Q: The target is the uncharacterized protein MSMEG_5790/MSMEI_5637 from Mycolicibacterium smegmatis: MPAGVDLEKETVITGRVVDGSGQAVGGAFVRLLDGSDEFTAEVVASATGDFRFFAAPGTWTVRALSSAGNGNVTVAPTGAGIHEVDVKVA

The starting antibody Fv, with chains H: and L: each numbered sequentially, is: VH: EVQLVQSGAEVKKPGSSVKVSCKASGGIFSKFIISWVRQAPGQGLEWMGVIIIRIGTTDYAQKFQGRVTITADESTSTAYMELSSLRSEDTAVYYCARRLPLSSENNEMYWGQGTLVTVSS VL: NFMLTQPHSVSESPGKTVTISCTRSSGTINRLLLQWYQQRPGSAPTTVIYRASNRPSGVPDRFSGSIDSSSNSASLTISGLKTEDEADYYCQSEDGKDYSLVFGGGTKLTVL

Computed backbone of the complex, before any changes:
């Protein structure tokens, strides 16, 4: 977790984009969609597939689009801290 | 200082195909998201499709699905749009336009100069 | 999918201020996804606003943009109108679920 993040106040959604064999997929376009499937944010995953979002508690969809395919996962943080979720693409 | 330079005007017969090129200079081509947009005489802007260079993914407007193919050549920093089975209604100026990913601080759209394609018998 | 609705035309005198609206039909208008383009006759579009309110380098500060969440709309405001501002203006956004572009129908600005 980078310096300057207050885990007592911040809600963080983080994880990796992985393919069907579990290998990291770098450079994926990762979107955060709210409970109404509306766009909230987009990041480009690192070379090792890592992504991170700051988001309010609630239900979110993390959607990845990559050279190895696409995928999504639902995550529902209830409070501050780190909420890890991987997105499997195919 | 991103520049997009498109190939020159073309006159085509109905039923033929056209392939328009869009050469980018400045910036890092692999980061570009390039859309093709056309404008018929006296009309507004119409999105045709997009290529996300980094991952090679394309998406096309339903109206053009099956007739349009968008490609890119990273070695020449050039994107291409090919439209097949041309009709007179395809007469338009064709633009390429690029933006950076939404995570970029500055994702302003840059436009090519346009390529007039005239379809006539 | 959604539509962006703009007035067909607006006109105003030199030196005055004009505002062009852009209303999103469904879903929530999103500042990160909104750009405005100027197109002079015979020319390619050029970006005058990105991210709803940011000006590219070289665009005069008399061009500004804003979002009104209550009306689900964006606005382009041009103050101190000059005759060279006479052009078509397009708003554009993206579908949050994919990378497709949606353009407004365009607004013809006449400077009288």
């Amino acid at each position: 977790m980078p310096a300057g993040v207050d885990l007592e106040k911040e809600t963080v959604i983080t994880g990796r984009v992985v393919d069907g064999s579990g290998q990291a997929v770098g450079g994926a376009f990762v979107r955060l969609l709210d409970g109404s499937d509306e766009f909230t944010a987009e990041v480009v995953a690192s070379a090792t597939g890592d992504f991170r979002f700051f988001a309010a508690p609630g239900t979110w969809t993390v959607r990845a689009l990559s050279s190895a395919g696409n995928g999504n996962v639902t995550v529902a943080p209830t409070g501050a801290g780190i909420h890890e979720v991987d997105v499997k693409v195919a | 200082e991103v520049q997009l330079v498109q190939s020159g005007a073309e006159v085509k017969k109905p039923g033929s195909s056209v392939k328009v090129s869009c050469k980018a200079s400045g910036g890092i081509f692999s980061k570009f998201i390039i859309s093709w947009v056309r404008q018929a005489p006296g009309q507004g802007l119409e999105w045709m499709g997009v290529i996300i260079i980094r991952i090679g993914t394309t998406d096309y407007a339903q109206k053009f699905q099956g007739r349009v193919t968008i490609t890119a050549d990273e070695s020449t920093s050039t994107a291409y749009m090919e439209l097949s089975s041309l009709r007179s209604e395809d007469t338009a100026v064709y633009y390429c336009a690029r933006r950076l990913p939404l995570s970029s601080e500055n994702n302003e759209m840059y436009w090519g100069q346009g390529t007039l394609v005239t379809v006539s018998s | 999918n959604f539509m962006l609705t703009q007035p067909h035309s607006v006109s105003e005198s030199p030196g005055k201020t004009v505002t062009i609206s852009c209303t999103r039909s469904s879903g929530t208008i999103n500042r990160l996804l909104l750009q405005w383009y100027q197109q002079r006759p015979g020319s390619a579009p050029t970006t005058v606003i990105y991210r709803a309110s940011n000006r590219p380098s070289g665009v005069p500060d008399r061009f500004s943009g804003s979002i009104d969440s209550s009306s689900n709309s964006a606005s382009l405001t041009i103050s101190g109108l000059k005759t060279e501002d006479e052009a078509d203006y397009y708003c554009q956004s993206e579908d949050g679920k994919d990378y497709s572009l949606v353009f407004g129908g365009g607004t013809k600005l006449t400077v009288l």

A: Every structure and binding outcome here comes from computation, not experiment.

Q: What comes of H:isoleucine 55 to leucine with L:leucine 33 to valine? H:Ile55 touches the target's Phe29, Leu65, Ser66 and Ser67, and L:Leu33 its Phe39.

A: The candidate ranks far worse than the start. L:Val33 still meets target Phe39, but L:Leu32 no longer does, and H:Leu55 loses target Ser67. Either replacement could be loosening the fit.

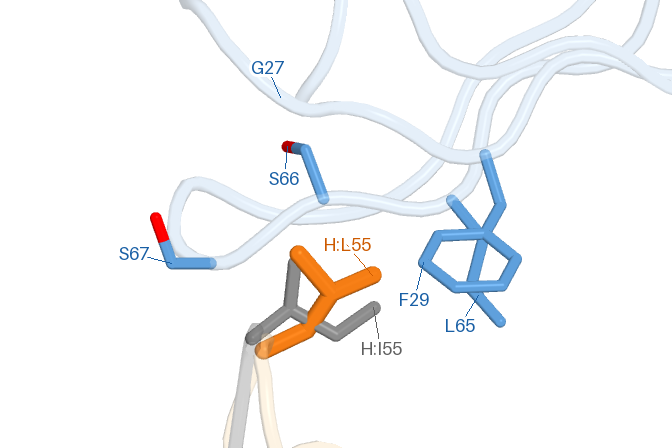
H:isoleucine 55 to leucine (old side chain gray, new orange), with target Phe29, Leu65 and Ser67 in blue. Dashes in these pictures mark polar contacts in a single prediction; only those that persist from model to model count as bonds in the text.

Q: And H:isoleucine 53 to valine with L:glycine 96 to serine? H:Ile53 has no steady contact, while L:Gly96's backbone hydrogen-bonds to target Arg31.

A: This is a better predicted binder and becomes the current lead. L:Ser96 keeps that bond and adds hydrogen bonds to target Glu38 and the Phe39 backbone, nestling against both residues. H:Val53 makes no lasting contact, so the small hydroxyl side chain is the likelier cause, though this pair cannot establish that.

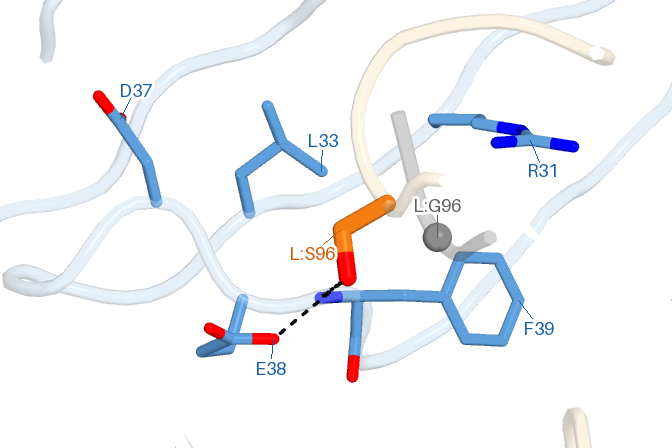
L:glycine 96 to serine, with target Arg31, Glu38 and Phe39.

Q: What about H:serine 103 to tyrosine with L:asparagine 30 to phenylalanine? The serine grazes target Glu42, and the asparagine hydrogen-bonds to target Phe39's backbone.

A: By the model, binding is far less likely. No reliable pose emerges, perhaps because two rings crowd the site and phenylalanine cannot supply the hydrogen bond.

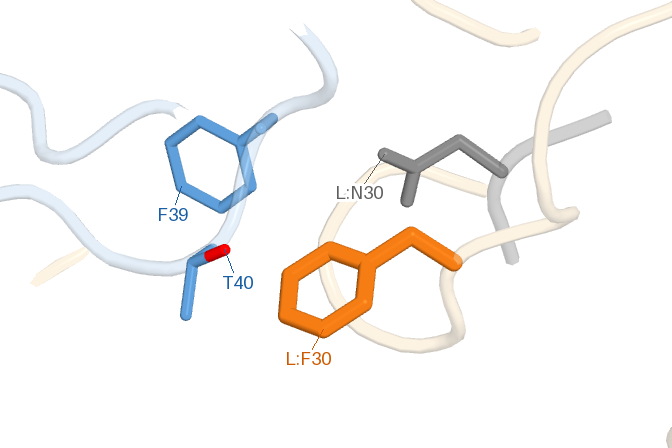
L:asparagine 30 to phenylalanine, with target Phe39 and Thr40.

Q: How does H:proline 101 to histidine fare with L:serine 96 to glycine? The proline rests on target Phe29, and the serine bonds to target Arg31, Glu38 and Phe39.

A: It ranks far worse. H:His101 still reaches Phe29, but L:Gly96 retains only the Arg31 bond. The missing hydroxyl probably explains part of the drop.

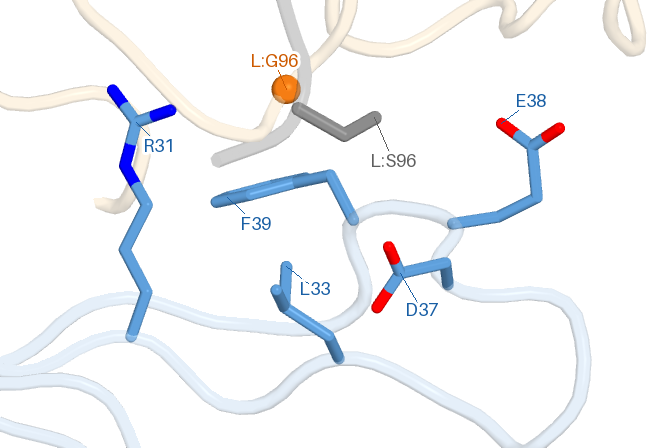
L:serine 96 to glycine, with target Arg31, Glu38 and Phe39.

Q: What of L:threonine 28 to asparagine with L:leucine 33 to phenylalanine? The threonine's backbone bonds to target Glu38, and the leucine lies against target Phe39.

A: The pair is expected to hurt. L:Phe33 keeps its partner, but L:Asn28 only brushes Glu38, and H:Leu102 loses its backbone bond to target Glu42. The larger ring may shift the fit.

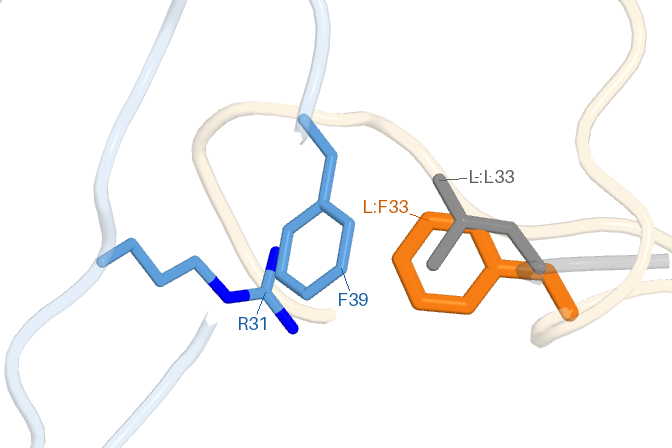
L:leucine 33 to phenylalanine, with target Arg31 and Phe39.

Q: And L:serine 96 to tyrosine with L:lysine 97 to glutamine? The serine sits against target Glu38 and Phe39. The lysine touches target Leu33, forms a salt bridge with Asp37 and bonds through its backbone to Arg63.

A: This is a much poorer predicted binder, with no dependable pose. Tyrosine may be too large for the serine's niche, and neutral glutamine cannot form the salt bridge.

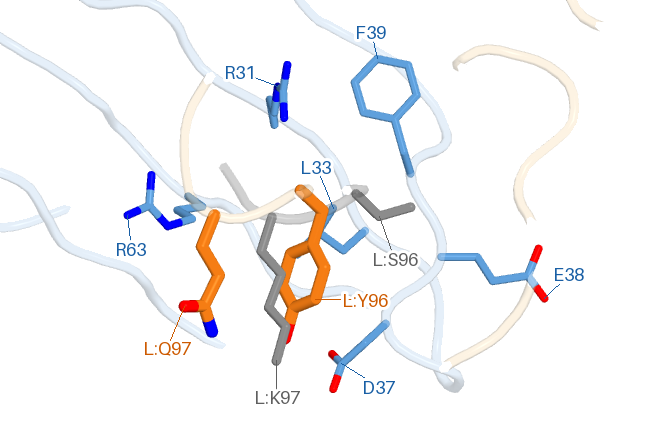
L:serine 96 to tyrosine and L:lysine 97 to glutamine, with target Asp37, Glu38, Phe39 and Arg63.

Q: What does L:serine 96 to glycine do alone, given the serine's bonds to target Arg31, Glu38 and Phe39?

A: It ranks worse. Of those bonds, only the one to Arg31 survives. With H:Val53 still present, this isolates the serine's contribution, and it suggests that H:His101 adds its own cost in the earlier, steeper drop.

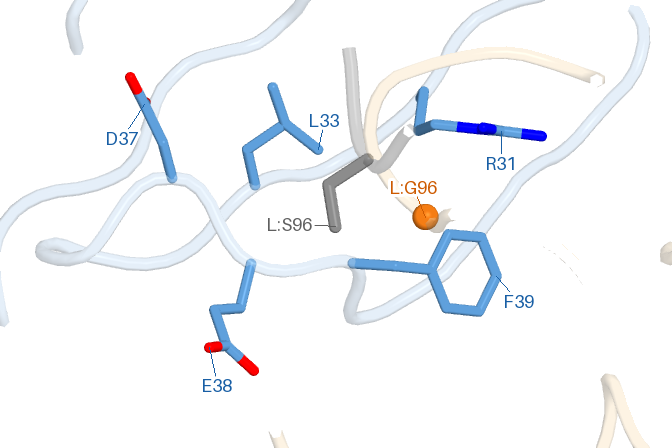
L:serine 96 to glycine, with target Arg31, Glu38 and Phe39.

Q: How about L:leucine 33 to tyrosine with L:serine 96 to asparagine? Both old residues touch target Phe39.

A: The model makes this candidate far less likely to bind and cannot place it with confidence. Enlarging two neighbours of the same ring may overfill the space.

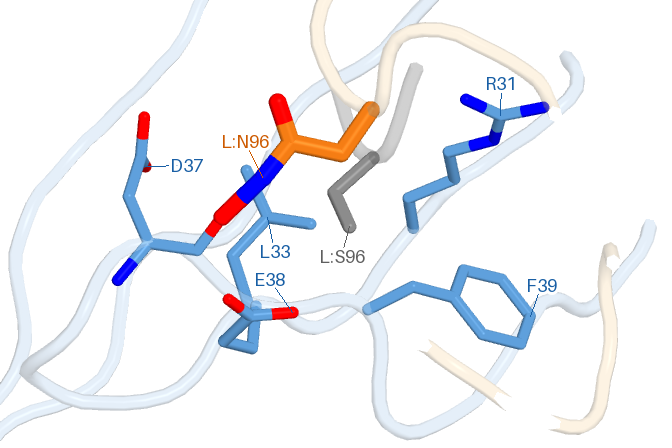
L:serine 96 to asparagine, with target Arg31, Glu38 and Phe39.

Q: And H:serine 103 to histidine with L:serine 96 to methionine? The first serine skims target Glu42, and the second bonds to target Arg31, Glu38 and Phe39.

A: Together they are expected to hurt badly. H:His103 gains a hydrogen bond to Glu42. L:Met96 touches target Leu33 and Phe39, with backbone bonds to Arg31 and Arg63, but the hydroxyl's bonds vanish. H:Ile55 also leaves target Phe29 and Leu65, so the added bulk may displace the binder.

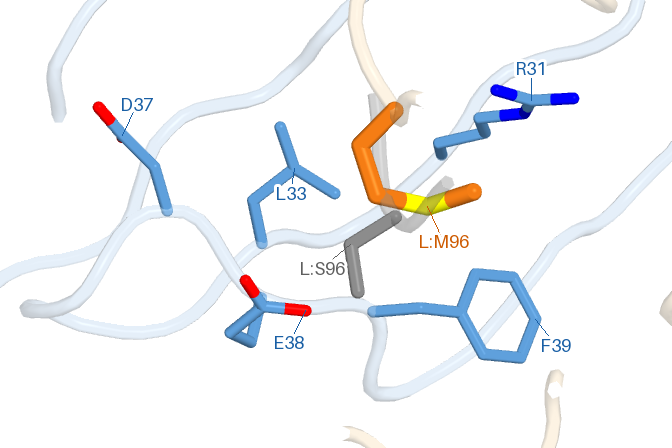
L:serine 96 to methionine, with target Arg31, Leu33 and Phe39.

Q: What follows from H:arginine 99 to serine with L:threonine 28 to serine? The arginine lies near target Arg31, another positive charge, and the threonine's backbone bonds to target Glu38.

A: The candidate ranks far worse. H:Ser99 has no stable contact, and L:Ser28 hardly reaches Glu38. Removing repulsion ought to help, so the contacts explain this poorly; the arginine might support its loop's shape.

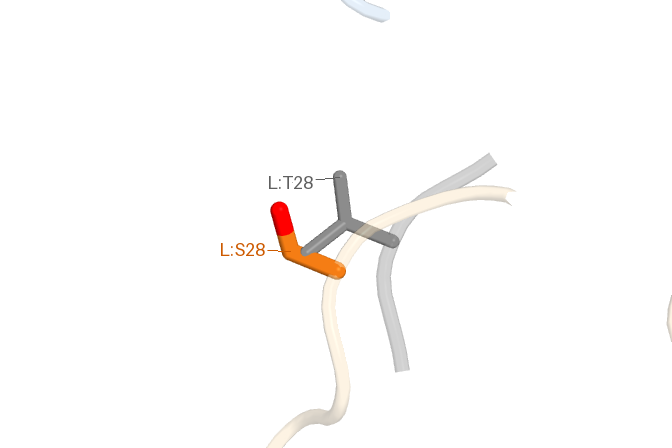
L:threonine 28 to serine, with no target residue close enough to draw.

Q: What about L:asparagine 30 to valine alone? The asparagine bonds to target Phe39's backbone.

A: That gives a poorer predicted binder. Valine leans on Phe39, but nonpolar contact apparently cannot make up for the hydrogen bond.

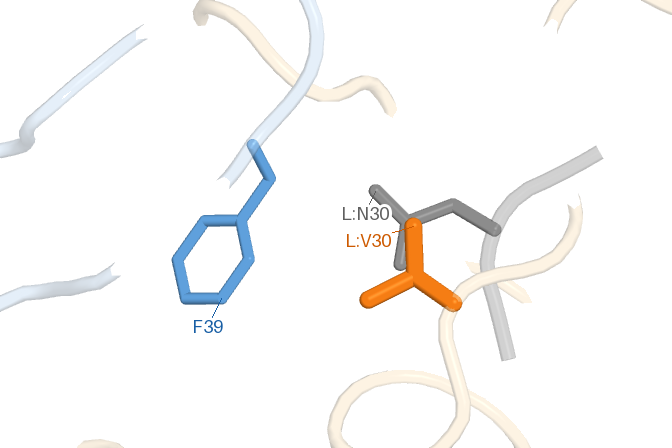
L:asparagine 30 to valine, with target Phe39.

Q: And L:asparagine 30 to glycine, at that same backbone contact?

A: It ranks far worse, and no trustworthy pose appears. Glycine offers neither the amide's bond nor valine's packing, and may also slacken the loop.

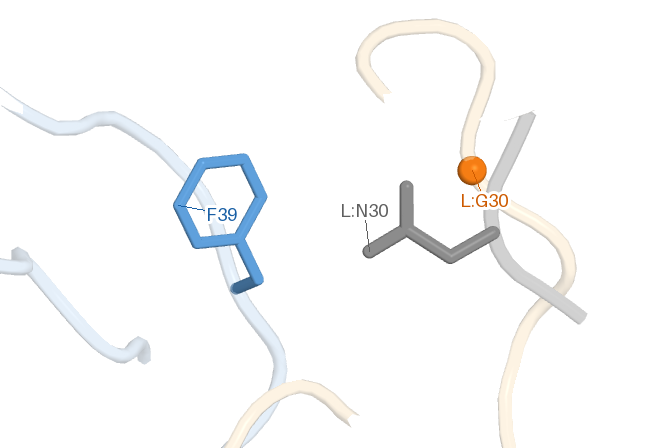
L:asparagine 30 to glycine, with target Phe39.

Q: How does H:isoleucine 52 to valine do with H:arginine 99 to tyrosine? The isoleucine touches target Phe29 and Leu65, and the arginine is near target Arg31.

A: Binding is much less likely, by the model. H:Val52 keeps Phe29 but loses Leu65, and H:Tyr99 finds no steady partner. H:Leu102 trades target Phe39 for Phe29, Val43 and Val44, suggesting a rearranged loop.

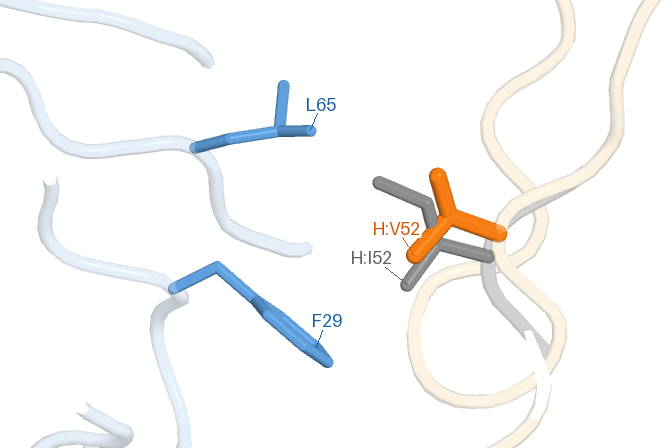
H:isoleucine 52 to valine, with target Phe29 and Leu65.

Q: What of H:threonine 58 to alanine with L:aspartate 98 to serine? The threonine has no steady contact, and the aspartate's backbone bonds to target Arg31.

A: This candidate ranks better and is now the current lead. L:Ser98 keeps the bond and H:Ala58 gains no partner, so the contacts neither explain the gain nor single out a replacement.

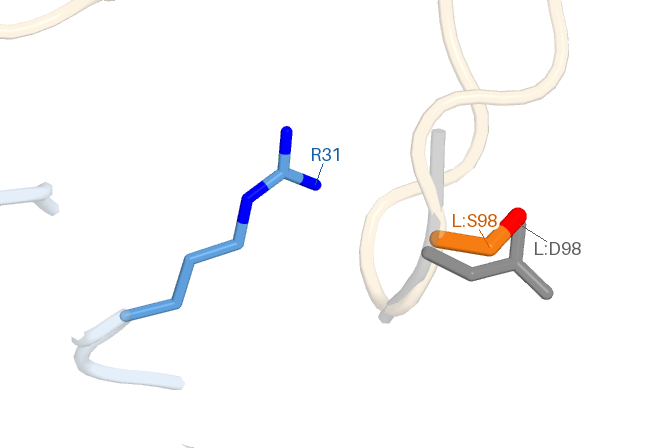
L:aspartate 98 to serine, with target Arg31.

Q: And L:serine 98 to glutamate, where the backbone bonds to target Arg31?

A: It ranks about the same, so serine stays. Glutamate keeps the bond and adds a salt bridge to target Arg63, perhaps offset by the cost of shedding water and fixing a flexible side chain.

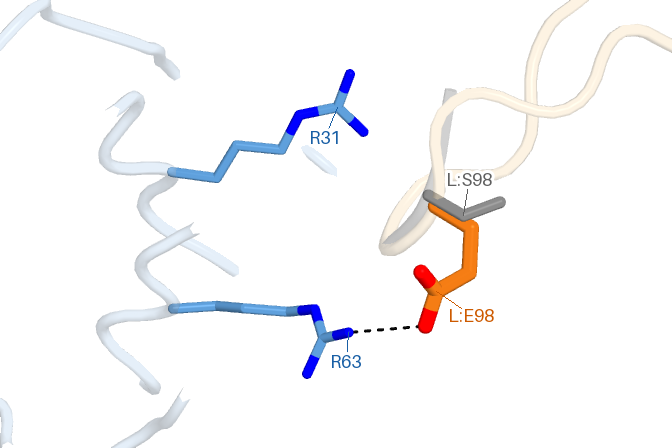
L:serine 98 to glutamate, with target Arg31 and Arg63.

Q: What comes of H:isoleucine 55 to asparagine? The isoleucine touches target Phe29, Leu65, Ser66 and Ser67.

A: The replacement is expected to help and joins the current lead. H:Asn55 touches only Ser67, and some light-chain contacts go. However, H:Arg54 now hydrogen-bonds to target Gly27's backbone, and H:Ser103's backbone to target Glu42. The polar residue may let the heavy-chain loops settle more favorably.

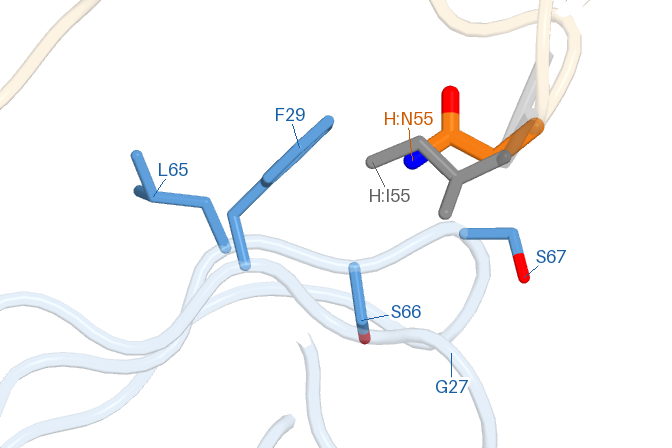
H:isoleucine 55 to asparagine, with target Gly27, Phe29, Leu65 and Ser67.

Q: Which design is best overall?

A: The one carrying H:Val53, H:Asn55, H:Ala58, L:Ser96 and L:Ser98, which ranks far better than the start and has a confidently predicted interface: VH: EVQLVQSGAEVKKPGSSVKVSCKASGGIFSKFIISWVRQAPGQGLEWMGVIIVRNGTADYAQKFQGRVTITADESTSTAYMELSSLRSEDTAVYYCARRLPLSSENNEMYWGQGTLVTVSS VL: NFMLTQPHSVSESPGKTVTISCTRSSGTINRLLLQWYQQRPGSAPTTVIYRASNRPSGVPDRFSGSIDSSSNSASLTISGLKTEDEADYYCQSEDSKSYSLVFGGGTKLTVL

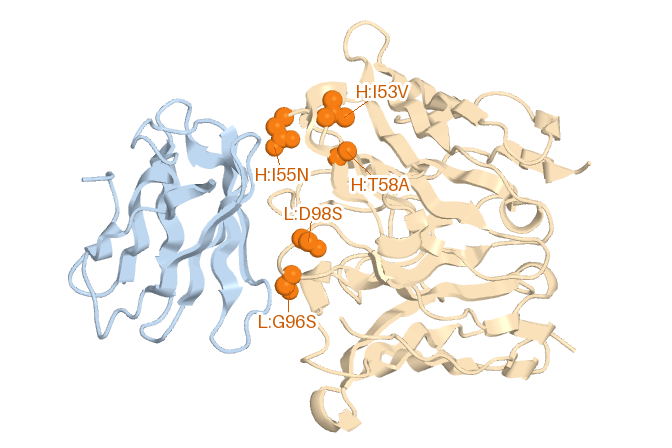
The final complex, target pale blue and binder pale orange, with changed side chains as orange spheres.

Q: What does this target want from a binder?

A: The predictions favor compact hydrogen-bonding side chains, L:Ser96 and L:Asn30, at target Glu38 and the Phe39 backbone. Nonpolar residues meet the target's rings: L:Leu32, L:Leu33 and H:Leu102 at Phe39, and H:Ile52 and H:Pro101 at Phe29. Beside target Ser67, polar H:Asn55 is preferred to isoleucine. In the best model, L:Arg24, L:Glu94 and L:Lys97 pair with the opposite charges of target Glu38, Arg31 and Asp37, respectively, while an extra salt bridge to Arg63 brings no evident gain.

The predictions disfavor glycine in place of L:Ser96 or L:Asn30, and valine at the latter. More tentatively, since the evidence comes from paired replacements, they disfavor enlarging L:Ser96, L:Leu33 or H:Ser103, and removing H:Arg99 despite its like-charged neighbour.